Editing a minibinder against a putative beta-D-galactosidase

The target is a putative beta-D-galactosidase from Eubacteriales.

Target sequence: MIFDKAQNMAQYYEGAPLLEKCAEFIRIFEAQNLPDGAYEIDGERVFANIQSYRTGPQTPESRFEAHKKYIDVQYIVSGIEKIRWAKLGDLTQVEERYSKGQDIAFYTGDSRFDFVLTKGTFLMLYPQDAHMPGISDEKDVNVRKIVFKIAANG

Starting minibinder sequence: DDETFNFRKKFETEDVRYEFFLHMTYDPDDNEVIIIAALIITNKKTGKKKIYPYSETVTPDDEKDAKAAMRKFLKKFLDLLDKFREDLERRR

Folding the sequences together gives this model.
């Protein structure tokens, strides 16, 4: 995984060239204040979802998730979100939806590290990076974020 | 005084919305003109969007050259919009 400020995103283009398309979209979003919704950026290789929701505490129903086909790049526009992280291999799978054509599976287990994302930060999550989003840091707040999907094989 | 320029234009059919965006800025500290443009196409029935981004960085000789570059790009962009509008009306 990679956790950094968006202004440093260019440092990672060599390892993930499609990340440059995410940075370009962010510049357009900031210049135009694009509405929430789903955006196709480069066919099936790069797309984004601008979404808003309220954070909450972890519950017994909370699950880690992971993706096979896409790398997640989660960018915080506003608010504060805790995203819990673990190595996929350290978790127990409880559901998969790949057989239904969805790029997601769900897991239980212990968090190895918690990322606290704030305005202008991003978290890049590879297929081996399991994550639990939407968690409150100190109190429940409204979050607006852009979730990019970039093809894992470039 | 014209360090930042923003422009928007929308075209619609029954089923589709086309939104053109242009943002241009001159950074005198770096001596760069930054051009950011996009076309966003919305399927009005599903709400799905597709974005066609464009960006360019131009290094002008001086501030007068920077303003000339921005005016030149704006003219090309407006000519594109006029051609697009004509093509869209022809398809009706």
């Amino acid at each position: 995984m990679i956790f950094d400020k968006a202004q440093n995103m260019a440092q990672y283009y060599e390892g993930a060239p499609l990340l440059e398309k995410c940075a370009e979209f962010i510049r357009i979003f900031e210049a135009q204040n694009l509405p929430d919704g789903a955006y196709e950026i480069d066919g099936e290789r790069v797309f984004a979802n601008i979404q808003s929701y309220r954070t909450g505490p972890q519950t017994p129903e909370s699950r880690f998730e992971a993706h096979k086909k896409y790398i997640d790049v989660q960018y915080i526009v506003s608010g504060i979100e805790k995203i819990r992280w673990a190595k996929l291999g350290d978790l127990t799978q409880v559901e998969e939806r790949y057989s239904k054509g969805q790029d997601i599976a769900f897991y239980t287990g212990d968090s190895r590290f918690d990322f606290v994302l704030t305005k202008g930060t991003f978290l890049m999550l590879y297929p081996q990076d399991a994550h639990m989003p939407g968690i409150s840091d100190e109190k429940d707040v409204n979050v607006r974020k852009i979730v990019f999907k970039i093809a894992a094989n470039g | 005084d014209d360090e930042t320029f923003n422009f928007r234009k929308k075209f619609e059919t029954e089923d589709v919305r086309y939104e053109f965006f242009l943002h241009m800025t001159y950074d005198p500290d770096d001596n760069e003109v930054i051009i950011i443009a996009a076309l966003i196409i919305t399927n009005k029935k599903t709400g799905k969007k597709k974005i066609y981004p464009y960006s360019e960085t131009v290094t002008p000789d001086d501030e007068k050259d920077a303003k000339a570059a921005m005016r030149k790009f704006l003219k090309k962009f407006l000519d594109l919009l006029d051609k697009f509008r004509e093509d869209l009306e022809r398809r009706r």

All structures and effects on binding described here come from computation, and none has been measured in an experiment.

Design 1. What do Lys49→Glu and Pro53→Ile, both on the binder's fourth strand, do to the starting design? Prediction: The modelled interaction gets much weaker. Originally, Lys49 makes backbone hydrogen bonds with target Ala38 and Glu40 and rests against Tyr39, while Pro53 lies against target Glu24. The variant cannot be placed reliably, so its contacts are unknown. A new negative charge near Glu40 may be unwelcome, but either edit could be responsible.

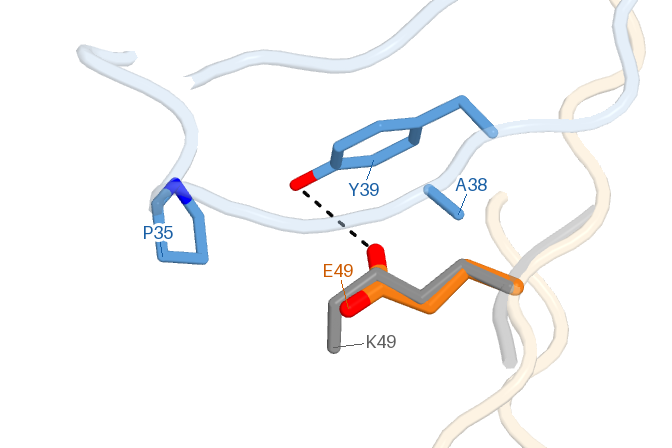
Lys49→Glu is shown with target Pro35, Ala38 and Tyr39, with the old side chain in gray, the new one in orange and target residues in blue. In every panel, a dashed line is a polar contact in that particular model; the text counts only contacts that most of the models share.

Design 2. How does Arg8→Lys, on the first strand, compare with the starting design? Prediction: The modelled interaction is essentially unchanged. Arg8 hydrogen-bonds to both the backbone and the side chain of target Gln32, whereas the shorter lysine only grazes that residue. Those bonds apparently contribute little, and the binder keeps Arg8.

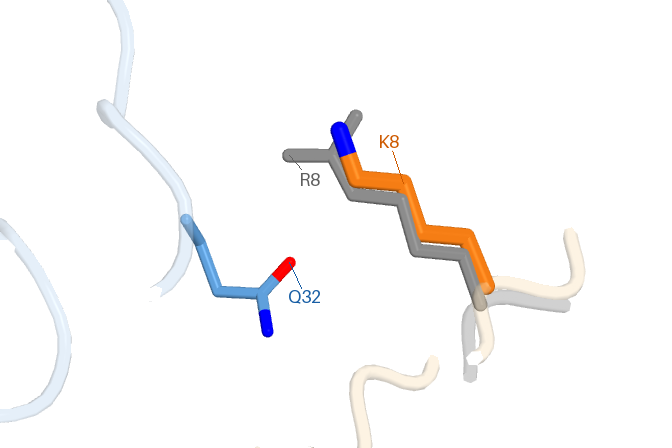
Arg8→Lys is shown beside target Gln32.

Design 3. What follows from Lys50→His on the fourth strand? Prediction: The edit is computed to be unfavorable. Lys50 lies along target Glu40 and forms a salt bridge with it. Histidine is shorter and mostly uncharged at neutral pH, so it probably cannot replace that pairing, although the variant's placement is too uncertain to show this.

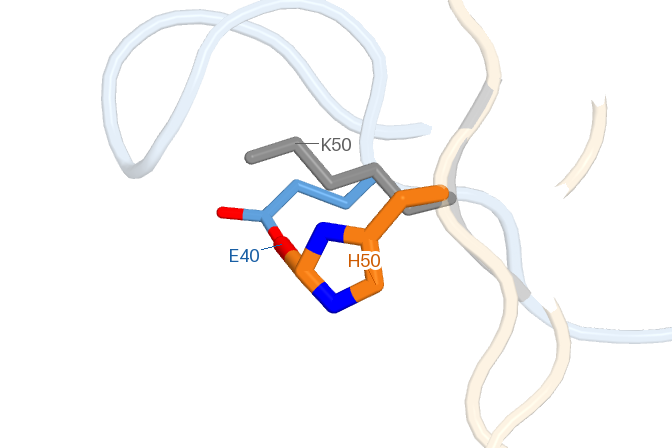
Lys50→His is shown beside target Glu40.

Design 4. How does the binder fare with Phe21→Tyr on the second strand and Lys50→Ser? Prediction: The modelled interaction gets weaker. In the starting design, Phe21 sits against target Gln32 and Leu34. Tyrosine adds a hydroxyl to that ring, while serine lacks the charge for a salt bridge with target Glu40. No dependable binding arrangement emerges, and the loss at position 50 might be explanation enough.

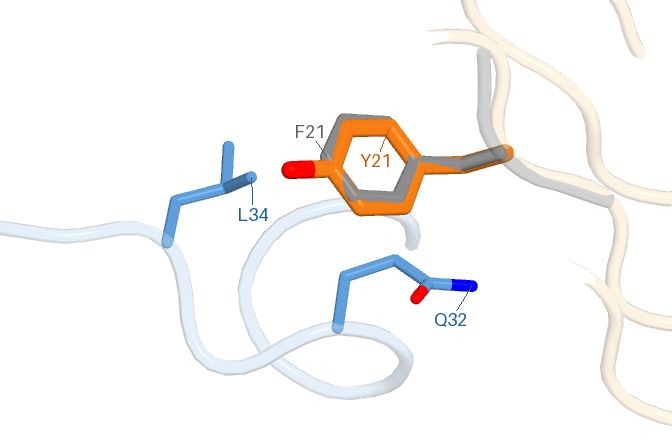
Phe21→Tyr is shown with target Gln32 and Leu34.

Design 5. What is the effect of Asn6→Asp, on the first strand, together with Lys50→Leu? Prediction: This pair is computed to be unfavorable. Asn6 only brushes target Ala31 and Gln32, and aspartate retains just the faint Gln32 contact. Leu50 still lies against target Glu40 but forms no salt bridge. This suggests that touching Glu40 is not enough, though the added charge at position 6 could also play a part.

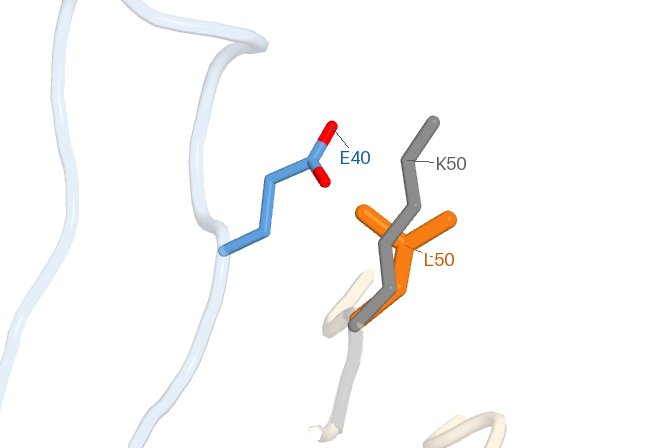
Lys50→Leu is shown beside target Glu40.

Design 6. What happens with Lys50→Tyr alone? Prediction: The modelled interaction gets weaker, so the starting design remains the best design so far. Tyrosine can donate a hydrogen bond, but it has no positive charge to offer target Glu40. The geometry of this complex is uncertain, which leaves the missing salt bridge a plausible cause rather than a demonstrated one.

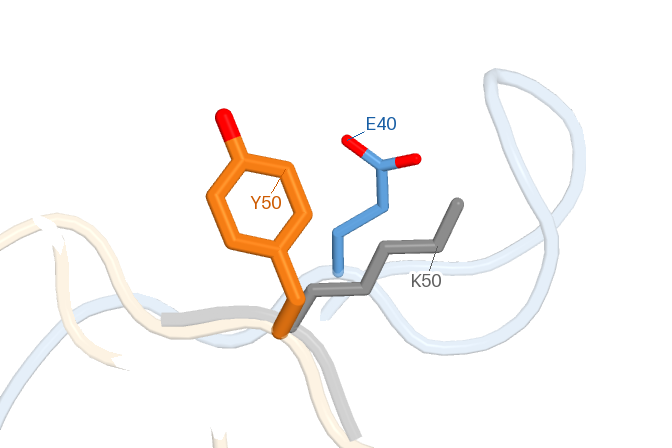
Lys50→Tyr is shown beside target Glu40.

Design 7. What comes of the neighboring edits Lys49→Leu and Lys50→Arg? Prediction: Together they are computed to be strongly unfavorable. The original lysines lie where the binder's strand pairs with target residues Ala38 to Glu40, and the variant has no trustworthy placement. Arginine preserves the positive charge at position 50, so charge there does not guarantee a good result. Its different shape, the branched leucine at 49, or both may disturb the pairing.

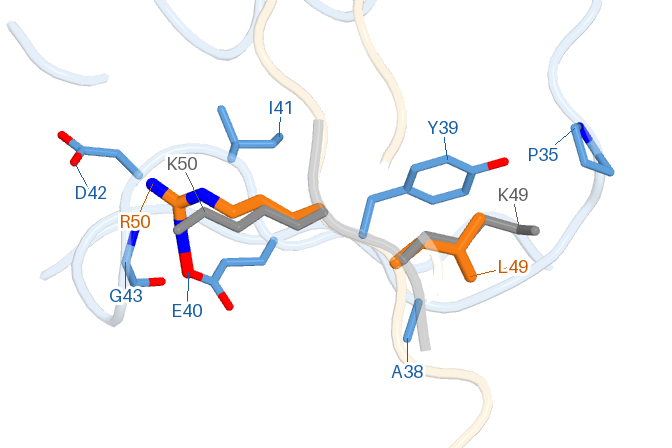
Lys49→Leu and Lys50→Arg are shown with target residues including Ala38, Tyr39 and Glu40.

Design 8. What do Phe21→Leu and Ile40→Leu, on the second and third strands, do to the interface? Prediction: The modelled interaction gets stronger, making this the best design so far, and both edits are carried forward. Leu21 keeps the contact with target Gln32 and Leu40 keeps the one with target Tyr39, but both lose their predecessors' contact with target Leu34. These contacts do not explain the gain. The leucines may simply let the surfaces settle together more comfortably, and neither can be credited alone.

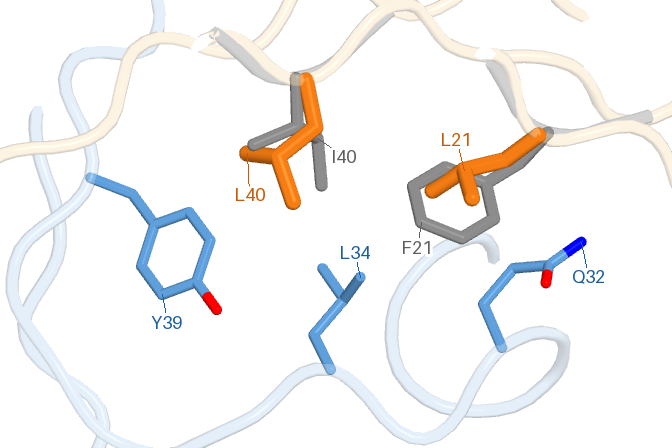
Phe21→Leu and Ile40→Leu are shown with target Gln32, Leu34 and Tyr39.

Design 9. Starting from design 8, what is the result of Leu22→Gln on the second strand and Ile51→Met on the fourth? Prediction: The combination is computed to be unfavorable. Position 22 keeps its backbone hydrogen bond to target Gln32. Met51 retains the backbone pairing with target Glu40 and the contacts with Phe25 and Ile28, but trades Ile41 for Leu34. Binder Pro53 also loses target Ile28, while binder Asn6 and Phe7 gain hydrogen bonds around target Ala31 and Gln32. Those bonds evidently do not compensate, perhaps because flexible methionine fits the hydrophobic patch less well than isoleucine.

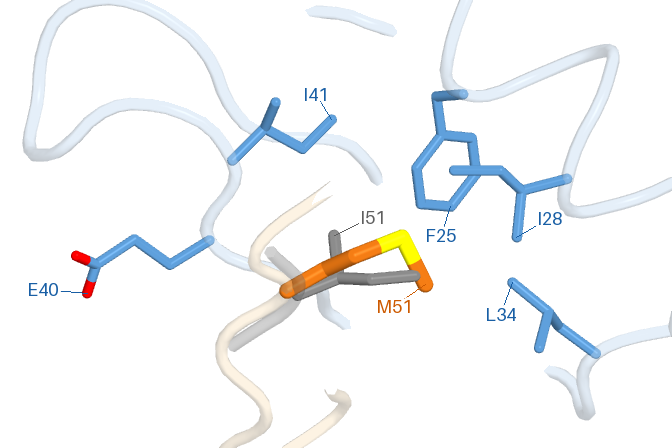
Ile51→Met is shown with target Phe25, Ile28, Leu34, Glu40 and Ile41.

Design 10. How do Pro53→Arg and Tyr54→Phe, on the fourth strand, affect design 8? Prediction: The modelled interaction becomes far weaker. Arg53 keeps proline's contacts with target Glu24 and Ile28, and adds a salt bridge to Glu24 and a hydrogen bond to the backbone of target Ile41. However, it also brings its positive charge near target Lys21. Phe54 loses tyrosine's marginal contact with Glu24. Repulsion, or the loss of proline's compact, rigid ring, may outweigh the new bonds.

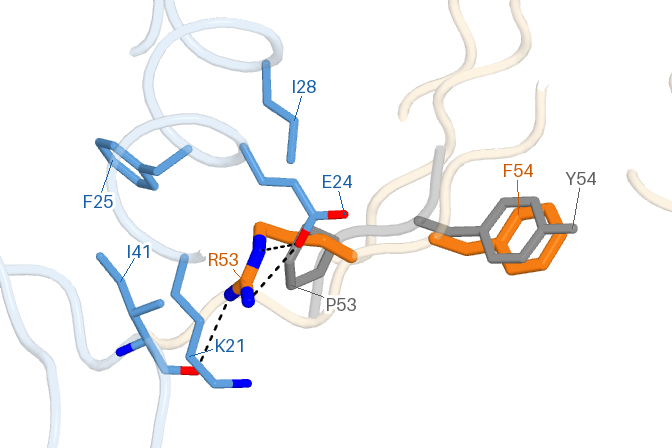
Pro53→Arg and Tyr54→Phe are shown with target residues including Lys21, Glu24, Ile28 and Ile41.

Design 11. What happens when Ile51→Asn accompanies Pro53→Lys? Prediction: The two are computed to be highly unfavorable. In design 8, Ile51 nestles among target Phe25, Ile28 and Ile41, with Pro53 against Glu24 and Ile28. Polar and charged replacements would be expected to suit that largely hydrophobic surface poorly. This remains an inference, since the variant's position on the target is unresolved.

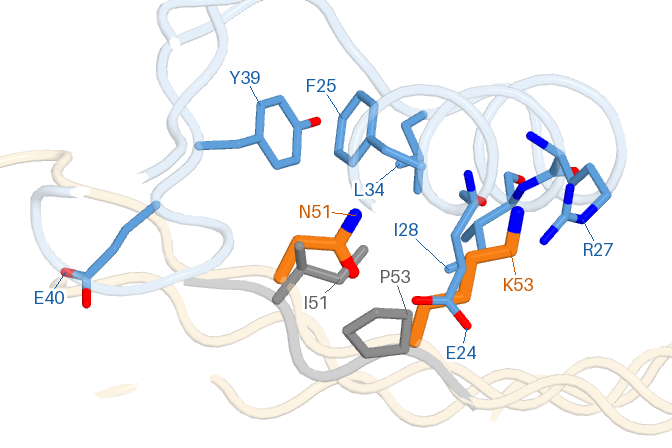
Ile51→Asn and Pro53→Lys are shown with the variant laid onto the earlier design's pose, near target residues including Glu24, Phe25 and Ile28.

Design 12. What do Arg8→Leu and Pro53→Tyr bring? Prediction: A much weaker modelled interaction results. Leu8 gives up arginine's hydrogen bonds to target Gln32 and has no lasting contact with the target. Tyr53 touches target Glu24, Ile28 and Ile41 and hydrogen-bonds to the backbone of target Lys21. Because losing the Gln32 bonds matters little in design 2, suspicion falls on position 53. All four replacements of that proline appear in much poorer designs, though always with a second edit.

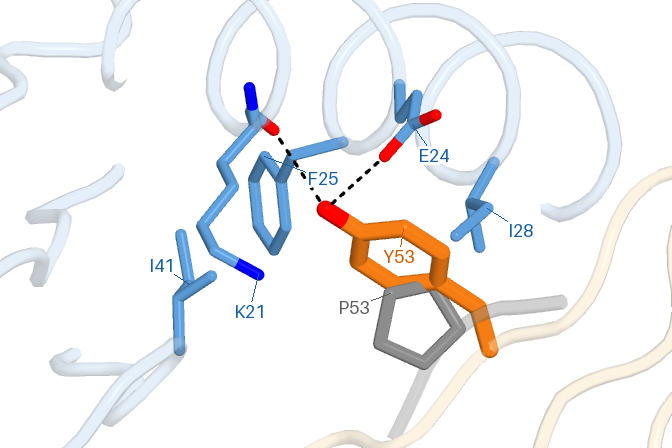
Pro53→Tyr is shown with target Lys21, Glu24, Phe25, Ile28 and Ile41.

Design 13. How does Leu21→Lys compare with design 8? Prediction: The modelled interaction gets weaker. Lys21 of the binder keeps the contact with target Gln32 and also reaches Leu34. Elsewhere, binder Ile36 gains a contact with target Ala31, but binder Leu22 loses its backbone hydrogen bond to Gln32. That lost bond, or the cost of placing a charge beside hydrophobic Leu34, could account for the decline.

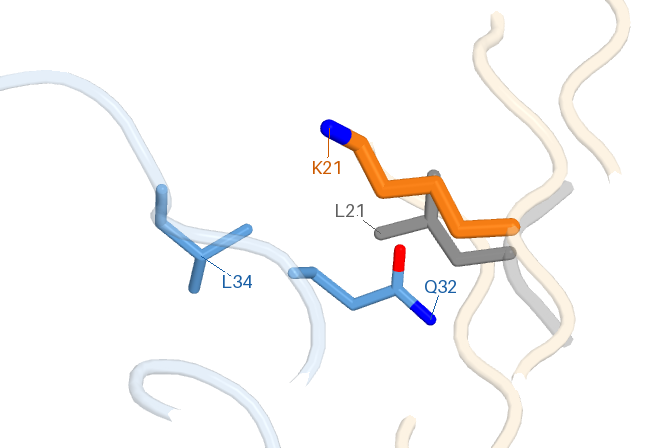
Leu21→Lys is shown with target Gln32 and Leu34.

Design 14. What is the effect of Leu40→Val with Lys49→His? Prediction: The pair is computed to be favorable, and both edits are kept in what is now the best design so far. The smaller Val40 only skims target Leu34 and Tyr39, whereas leucine rests on Tyr39. His49 preserves the backbone hydrogen bonds to target Ala38 and Glu40 and the contact with Tyr39, and now also lies against Ala38. Its flat ring may cover this strand better, possibly helped by room that valine leaves, but the two effects cannot be separated.

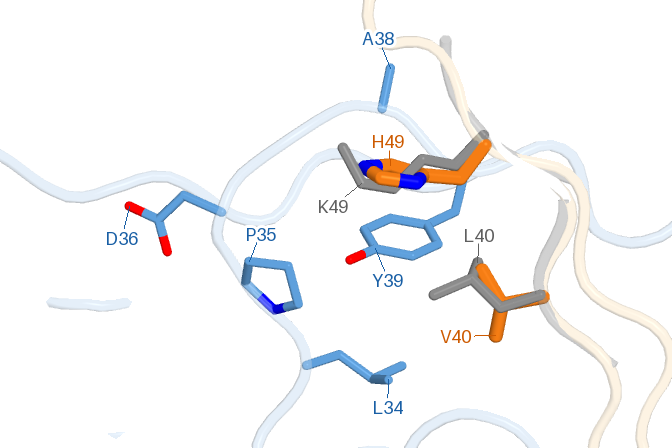
Lys49→His and Leu40→Val are shown with target residues including Leu34, Ala38 and Tyr39.

Design 15. What does Arg8→Lys do when made in design 14? Prediction: The computed effect is neutral. Here Arg8 makes only a glancing contact with target Gln32, and lysine does the same. The two positive residues appear interchangeable at this position, and arginine stays.

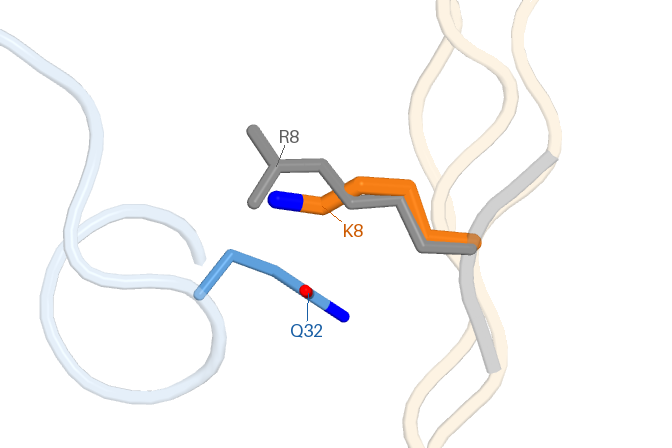
Arg8→Lys is shown next to target Gln32.

Design 16. How does design 14 respond to Ile36→Phe and Val40→Ala, both on the third strand? Prediction: Its modelled interaction gets much weaker. Ile36 rests on target Ile28, whereas Phe36 lies against Arg27, and Ala40 loses valine's light contacts with target Leu34 and Tyr39. Binder Ile51 also parts from target Ile28, and binder Pro53 from target Glu24. The bulky ring may push the binder's sheet away from the target helix, while alanine may leave a gap.

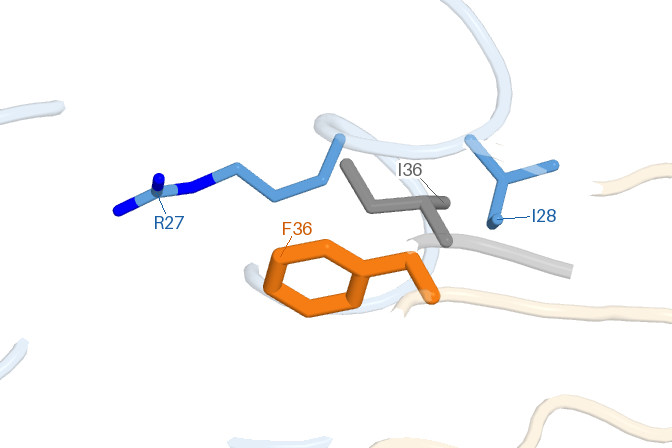
Ile36→Phe is shown with target Arg27 and Ile28.

Design 17. What follows from Asn6→Tyr combined with His49→Val? Prediction: These edits are computed to be very unfavorable. Asn6 lies at the fringe of the interface, by target Ala31 and Gln32, while His49 pairs with the target strand and covers Ala38 and Tyr39. Valine may be too short to provide that cover, or tyrosine may crowd the fringe. The modelled placement is too doubtful to tell.

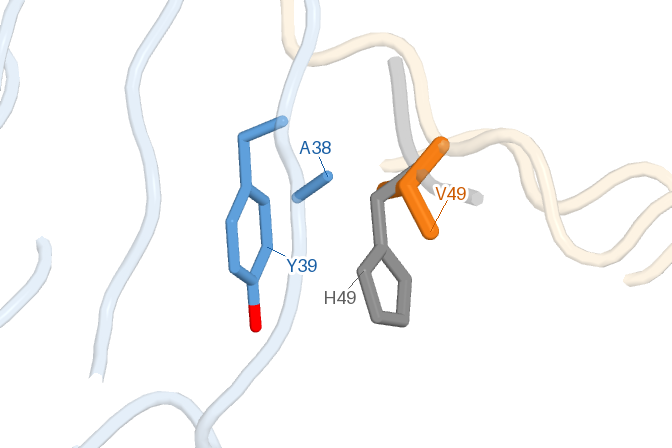
His49→Val is shown with target Ala38 and Tyr39.

Design 18. What does Ile36→Leu do to design 14? Prediction: The modelled interaction gets stronger, and the edit is kept. Position 36 moves from target Ile28 to Arg27, and binder Ile51 and Pro53 also lose contact with Ile28. In exchange, binder Ser55 settles against target Glu24 and gains a hydrogen bond to it through its own backbone. Phe36 also reaches Arg27 in design 16, so that contact alone is unlikely to explain the gain. Leucine more plausibly allows a shift that seats the fourth strand against Glu24.

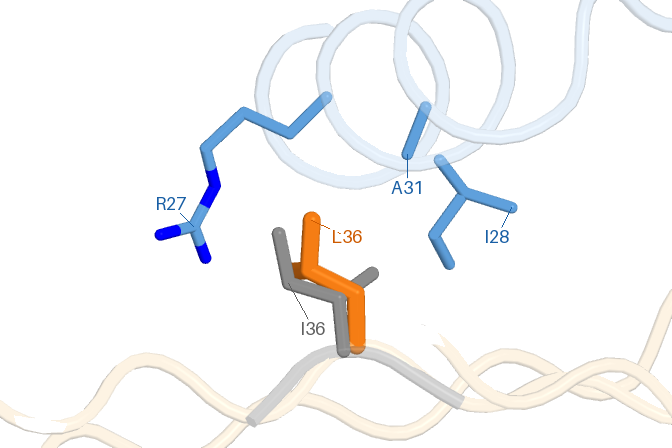
Ile36→Leu is shown with target Arg27, Ile28 and Ala31.

Design 18 is the best overall. It differs from the start by Phe21→Leu, Ile36→Leu, Ile40→Val and Lys49→His. Its predicted interaction is far stronger than that of the starting design, and its interface is modelled with confidence.

Final sequence: DDETFNFRKKFETEDVRYEFLLHMTYDPDDNEVIILAALVITNKKTGKHKIYPYSETVTPDDEKDAKAAMRKFLKKFLDLLDKFREDLERRR

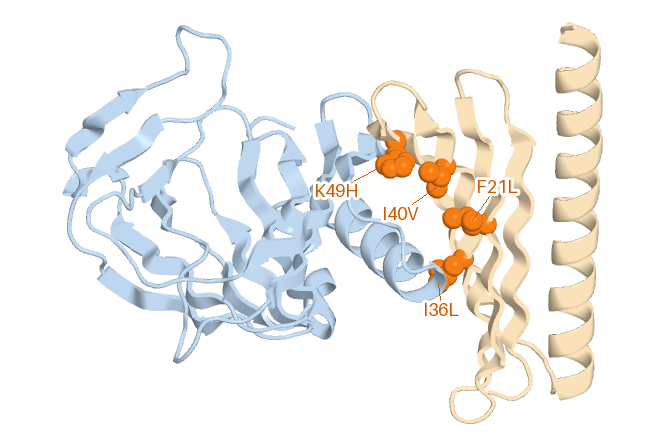
The whole final complex is shown with the target in pale blue, the binder in pale orange and the side chains that differ from the start as orange spheres.

For this target, the predictions favor a binder whose fourth strand pairs, through the backbones of positions 49 and 51, with target Ala38 and Glu40. Along that strand they favor histidine at 49 over target Ala38 and Tyr39, lysine at 50 for the salt bridge to Glu40, and hydrophobic isoleucine at 51 against Phe25 and Ile41. Compact Pro53 and the small hydrogen-bonding Ser55 meet target Glu24.

On the neighboring strands, the predictions favor modest aliphatic side chains: Leu21 against target Gln32, Leu36 against target Arg27, binder Ala38 against target Ile28, and valine at 40. Binder His23 rests on target Ala31, though it is never varied. Arg8 hydrogen-bonds to target Gln32 in the final model, but lysine does about as well in both designs that test it.

The clearest things to avoid, by these predictions, are replacing Lys50 with an uncharged residue and putting lysine at 21. With less certainty, because the edits come in pairs, they also disfavor replacing Pro53 or Ile51, using glutamate, leucine or valine at 49, and combining an aromatic ring at 36 with alanine at 40. Extra hydrogen bonds or salt bridges do not by themselves signal stronger predicted binding, and the fit of the binder's sheet against the target's helix and strand appears to matter more.